The starting design was a 70-residue minibinder set against an SDR family NAD(P)-dependent oxidoreductase.

Target: MTFPVLEGKVAIVTGAPMGMGESTAKLFAEAKAKVVIADFNEEKGCQVAEEIKAAGGEATFVKVDISNSEQVQEMVTFTVETYGKRVATQNMSTVT

Starting binder: SDNWSLLAILFDGPDPDIFFLKLLAALKKGEPPPPKVEEDKEYTLKDGTIVKLVRDEINGEPFYKIYIKN

The predicted pose of the binder on its target:
Amino acid sequence: MTFPVLEGKVAIVTGAPMGMGESTAKLFAEAKAKVVIADFNEEKGCQVAEEIKAAGGEATFVKVDISNSEQVQEMVTFTVETYGKRVATQNMSTVT
Amino acid sequence: SDNWSLLAILFDGPDPDIFFLKLLAALKKGEPPPPKVEEDKEYTLKDGTIVKLVRDEINGEPFYKIYIKN
Repeated sequence: MTFPVLEGKVAIVTGAPMGMGESTAKLFAEAKAKVVIADFNEEKGCQVAEEIKAAGGEATFVKVDISNSEQVQEMVTFTVETYGKRVATQNMSTVT
Repeated sequence: SDNWSLLAILFDGPDPDIFFLKLLAALKKGEPPPPKVEEDKEYTLKDGTIVKLVRDEINGEPFYKIYIKN
């Protein structure tokens, strides 16, 4: 099986209603990524997040209107700034 | 007309092409992945689903978007 190549990284997954989004989120969590489930369907999104956490993974749900590209871009920017700062802090001794 | 929906965003991986290939293999239920994934190329999964990988960046941080064709 694939090893956890995303340890310490973040993956945003959308499309939970299509089933592929759910499978993708679980694969990313198995790869040790922190998974952000971004969907307008709060009930299904929260369910997937809870299933990932029950399996020992890390997941968070964020309600986003996927059809609104501005909201999606704002979510991407927020995620990069939040976790990009964590990644930059991890490399602080070499780049700051 | 054809529309693309964002399926996933991958932030900063050591080799996102390899991860995308392993994701495709898992979703295709055992179909061997191609040895190299090309950006903006459409890949048809065994069930007929069409996906592509698009590279982007923000503030110098590269990330990859996986789109699924509706």

The binder's first strand paired with the target strand from V10 to T14. Its helix lay against target L6, M20, L27 and F28, while its later strands reached target M18, M20, V76 and T77. All structures and binding effects described here came from computation, not experiment.

## Mutant 1: L7N, I9E

Binder L7 and I9 made backbone hydrogen bonds to target T14 and I12, and packed against target M20 and I12, respectively. The polar replacements were expected to hurt. No reliable pose emerged, perhaps because the paired strand needed nonpolar packing as well as hydrogen bonds.

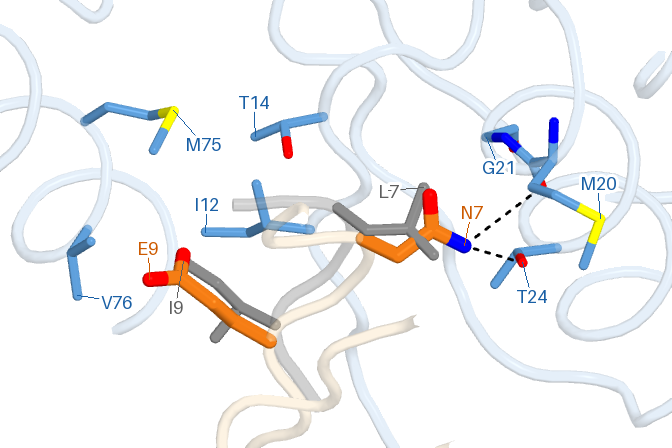
L7N and I9E near target I12, T14 and M20, with old side chains gray, new ones orange and target residues blue. The close-ups each come from a single predicted structure, whose polar contacts are dashed; a bond that most other predictions lack is treated as absent in the text.

## Mutant 2: G13V, K22Q

Neither binder G13, in a loop, nor K22, in the helix, touched the target steadily. The edits were expected to enhance affinity and became the baseline. V13 met target L6, Q22 reached target F3, and binder D12 gained packing against target K9. Added contact plausibly helped, though neither edit could be credited alone.

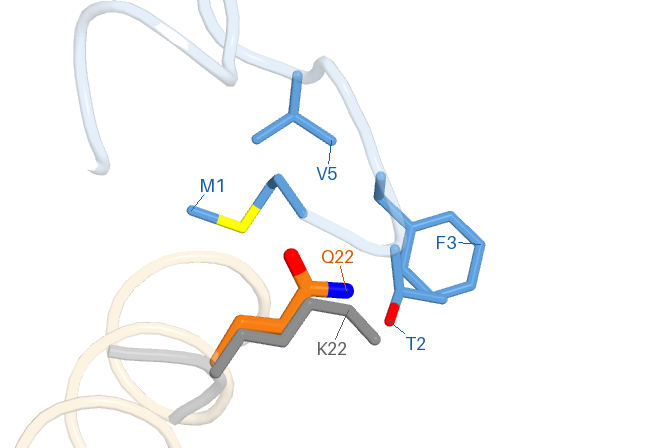
K22Q beside target M1, T2, F3 and V5.

## Mutant 3: D12K, P14S, I58L

Binder D12 formed a salt bridge with target K9, which P14 grazed, and I58 lay against target V76 and T77. This mutant was expected to reduce affinity. It could not be placed confidently; repulsion between the new lysine and target K9 was one possible cause.

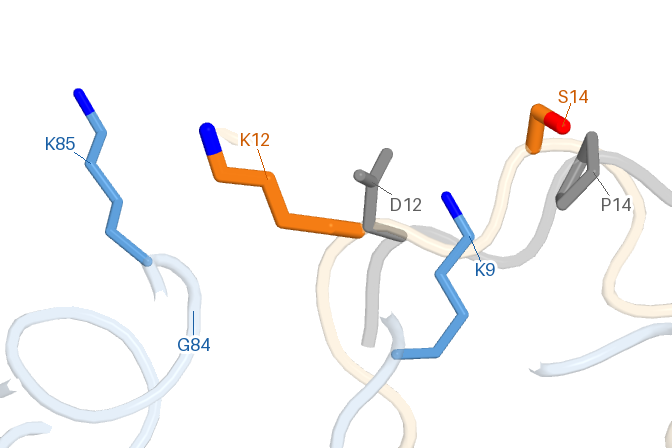
D12K and P14S near target K9, G84 and K85.

## Mutant 4: F19I, I58V, E61L

Binder F19, in the helix, touched target V5, L6 and F28; on the later strands, I58 touched target V76 and T77, and E61 target V87. Together the edits were expected to help, and were carried forward. I19 retained target L6 and F28, while V58 and L61 converged on target V80, possibly giving it better hydrophobic cover.

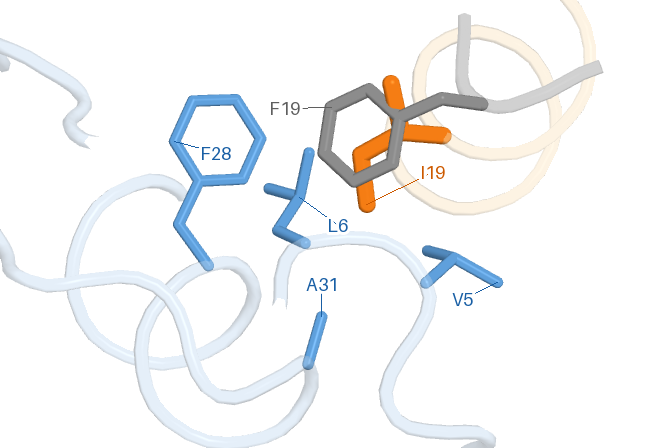
F19I near target V5, L6, F28 and A31.

## Mutant 5: L6E, F11M, Q22N

Binder L6 rested on target T14, F11 spanned target V10, I12, V76, T79 and V80, and Q22 now only brushed target L27. The combination was expected to hurt. M11 kept the same partners and N22 reached target L6, but E6 retained only its backbone hydrogen bond. Lost packing at T14 may have contributed.

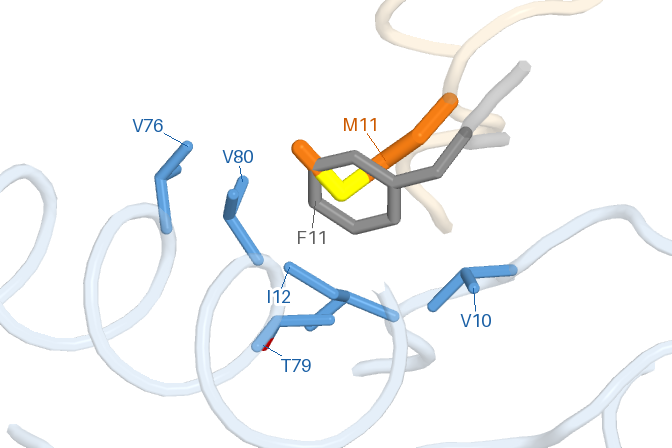
F11M among target V10, I12, V76, T79 and V80.

## Mutant 6: L10F, F11Y

Binder L10 leaned on target F28, and F11 hydrogen-bonded to target V10 through its backbone. These edits were expected to reduce affinity. F10 lost target F28, while Y11 lost that bond and target I12 and V76, suggesting that the larger side chains fitted poorly.

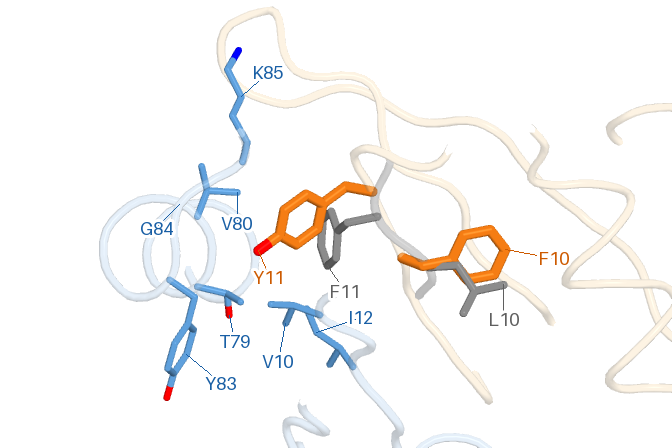
L10F and F11Y near target V10, I12, T79 and V80.

## Mutant 7: Q22L

Binder Q22 still made only glancing contact with target L27. Leucine was expected to enhance affinity greatly, and this became the baseline. L22 settled against target V5 and L6, and binder L10 gained target L6 and A11. Despite some contacts lost elsewhere, leucine seemed to complete a hydrophobic cluster that glutamine suited less well.

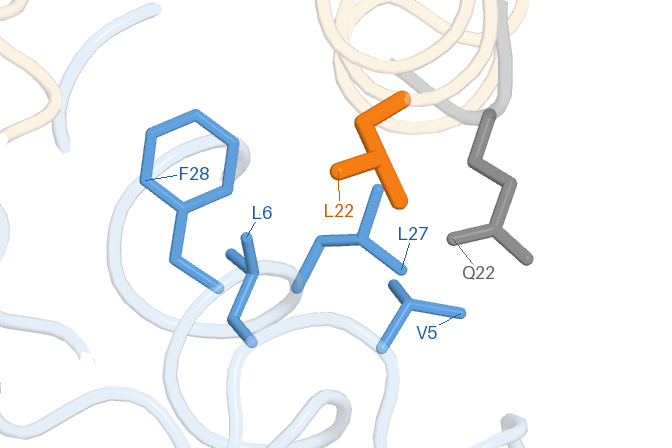
Q22L near target V5, L6, L27 and F28.

## Mutant 8: L10V, A25G, A26L

Binder L10 now bridged target L6, A11 and F28; in the helix, A25 skimmed target L27 and A26 touched target T24 and L27. The mutant was expected to hurt substantially. V10 kept only target F28, and neither helix position held steady contact. Valine was probably too short, and leucine perhaps too bulky at 26.

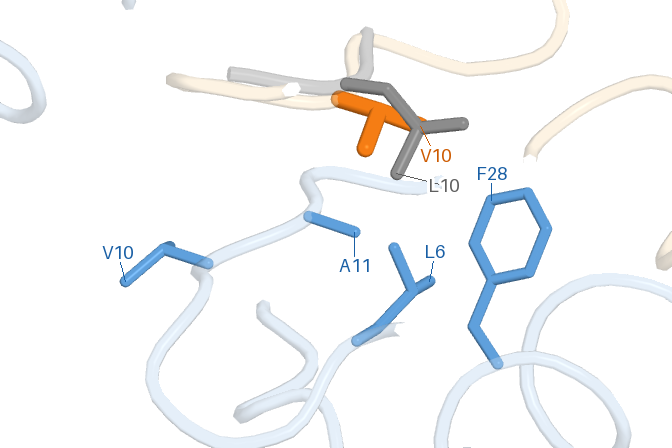
L10V near target L6, V10, A11 and F28.

## Mutant 9: I9N, F11L, L61Q

Binder I9 lay against target I12, F11 filled its hydrophobic patch, and L61 touched target V80. These changes were expected to reduce affinity sharply. N9 and Q61 kept their partners but put polar amides against nonpolar surfaces, while L11 lost target I12 and V76. Any of these could have mattered.

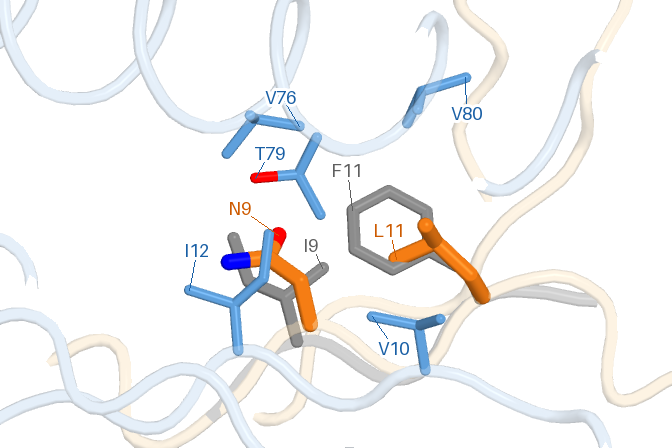
F11L and I9N near target V10, I12, V76, T79 and V80.

## Mutant 10: A8Q

Binder A8, midway along the paired strand, sat against target V13. Glutamine alone was expected to hurt considerably. It touched target F28 instead, while binder A26 lost target L27 and binder I68 lost target M20. A long polar side chain apparently disturbed a snug fit.

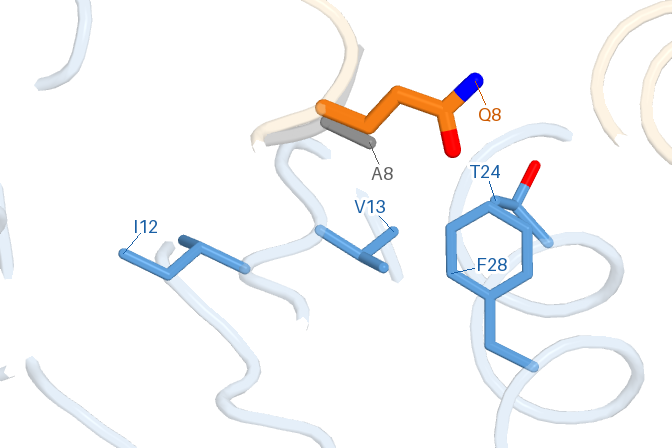
A8Q among target I12, V13, T24 and F28.

## Mutant 11: A8V, I68A

Binder A8 contacted target V13, and I68, on the last strand, covered target M20. The pair was expected to reduce affinity. V8 exchanged target V13 for T24 and F28, and A68 scarcely reached M20. Crowding at 8 or lost cover at 68 might have been responsible.

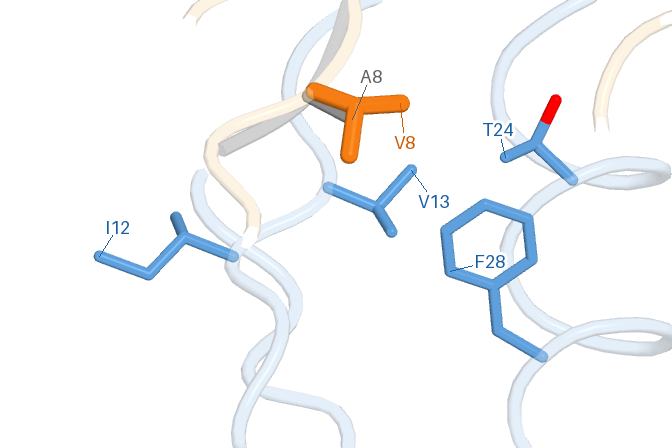
A8V among target I12, V13, T24 and F28.

## Mutant 12: L10G

Binder L10 linked target L6, A11 and F28. Removing its side chain was expected to hurt badly. G10 merely grazed target V10 and A11, probably leaving a cavity and a more flexible strand.

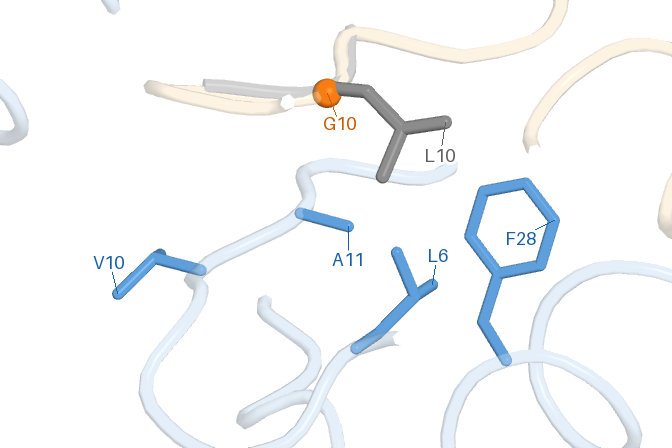
L10G near target L6, V10, A11 and F28.

## Mutant 13: L22I, A25G, A26P

Binder L22 engaged target V5 and L6, A25 brushed target L27, and A26 met target T24 and L27. The edits were expected to reduce affinity markedly. I22 added target L27, F28 and A31, but G25 and P26 lost their former contacts. Adjacent glycine and proline may have disrupted the helix, obscuring isoleucine's own effect.

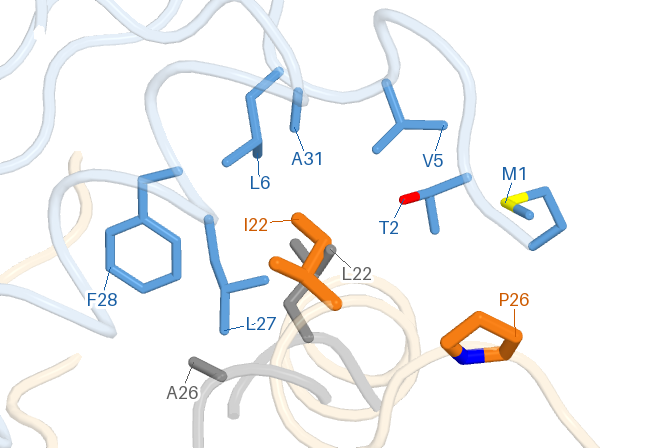
L22I and A26P near target M1, V5, L6, L27 and F28.

## Mutant 14: L22K

Binder L22 nestled against target V5 and L6. Restoring the original lysine was expected to hurt greatly. K22 touched target F3 instead, and binder L10 lost target L6 and A11, supporting the idea that a nonpolar residue at 22 held this cluster together.

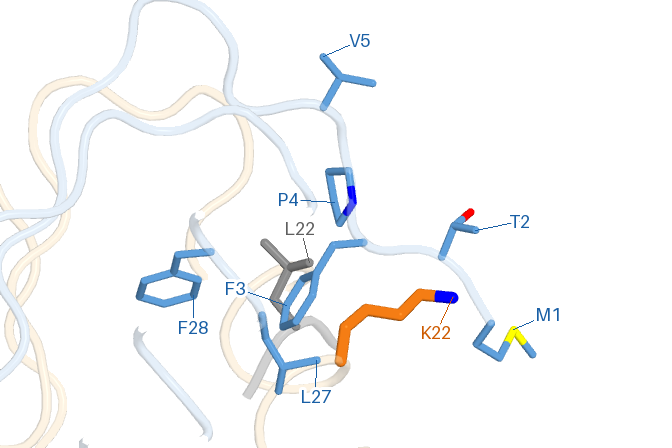
L22K near target F3, P4 and V5.

## Mutant 15: L7Y, K28D

Binder L7 paired with target T14 and touched target M20, whereas K28, in a loop, had no steady partner. This mutant was expected to reduce affinity. Y7 added hydrogen bonds to target T24 and the M20 backbone, and D28 stayed clear. Binder L6 and I68 lost packing, but the contacts did not clearly explain the result.

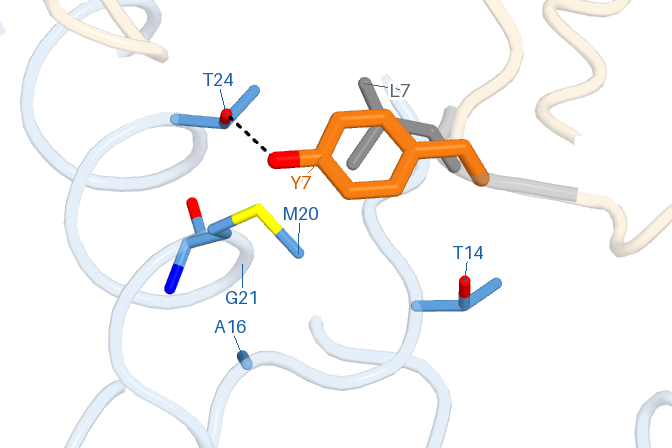
L7Y near target T14, M20, G21 and T24.

## Mutant 16: V13G, F20E, V58I

Binder V13 rested against target K9 and V58 against target V80; F20, in the helix, made no lasting contact. The changes were expected to hurt substantially. G13 lost its contact, I58 added target T77, and binder L10 lost target F28. E20 remained off the interface, so any harm from it was probably indirect, perhaps through the binder's fold.

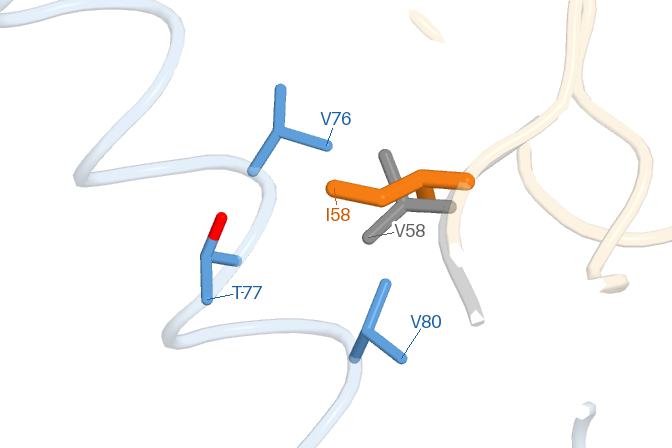
V58I beside target V76, T77 and V80.

## Mutant 17: A8S, L10E

Binder A8 touched target V13, and L10 target L6, A11 and F28. Both polar edits together were expected to reduce affinity strongly. S8 kept its partner, but E10 retained only target F28. A carboxylate in this hydrophobic cluster was the likelier problem.

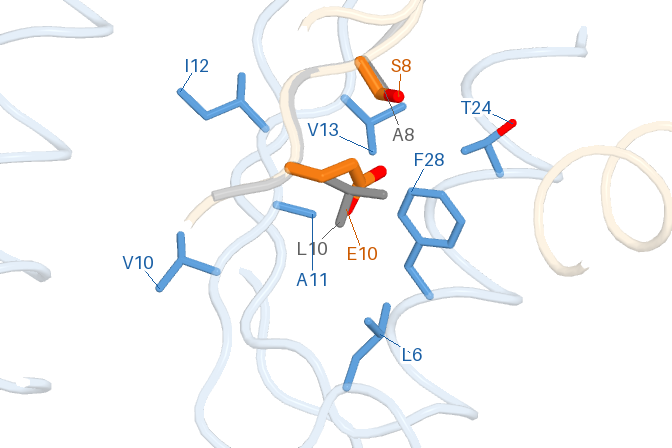
L10E and A8S near target L6, A11, V13 and F28.

## The final design

Mutant 7 remained the best, carrying G13V, F19I, K22L, I58V and E61L relative to the start. Its interface was confidently modelled, and its predicted binding was far better than the starting design's.

Final binder: SDNWSLLAILFDVPDPDIIFLLLLAALKKGEPPPPKVEEDKEYTLKDGTIVKLVRDEVNGLPFYKIYIKN

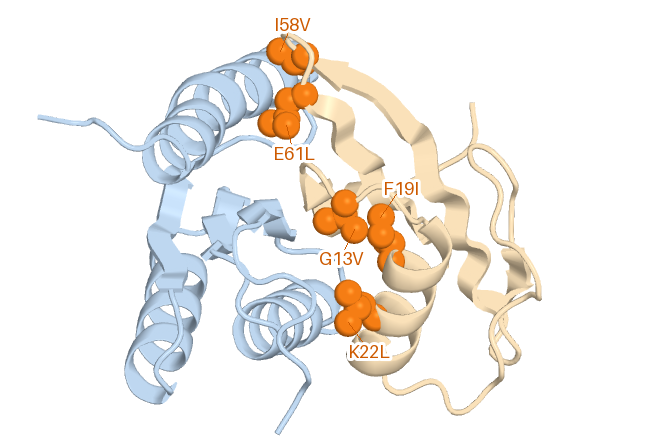
The final complex, with the target pale blue, the binder pale orange and side chains that differ from the start as orange spheres.

The predictions favored a binder strand paired with target V10, I12 and T14 and lined with nonpolar side chains. Single edits gave the clearest preferences: leucine at binder 22 against target V5 and L6, leucine at 10 against target L6, A11 and F28, and a small alanine at 8 against target V13.

Combined edits more tentatively favored binder F11 between the target's strand and helix, leucines at 6 and 7, isoleucine at 9, and alanine at 26. They also pointed to binder D12 and V13 beside target K9, V58 and L61 over target V80, and I68 over target M20. The things to avoid were polar or charged groups in the hydrophobic patches, trimming the side chains that filled them, extra bulk at 8, and glycine or proline in the contacting helix.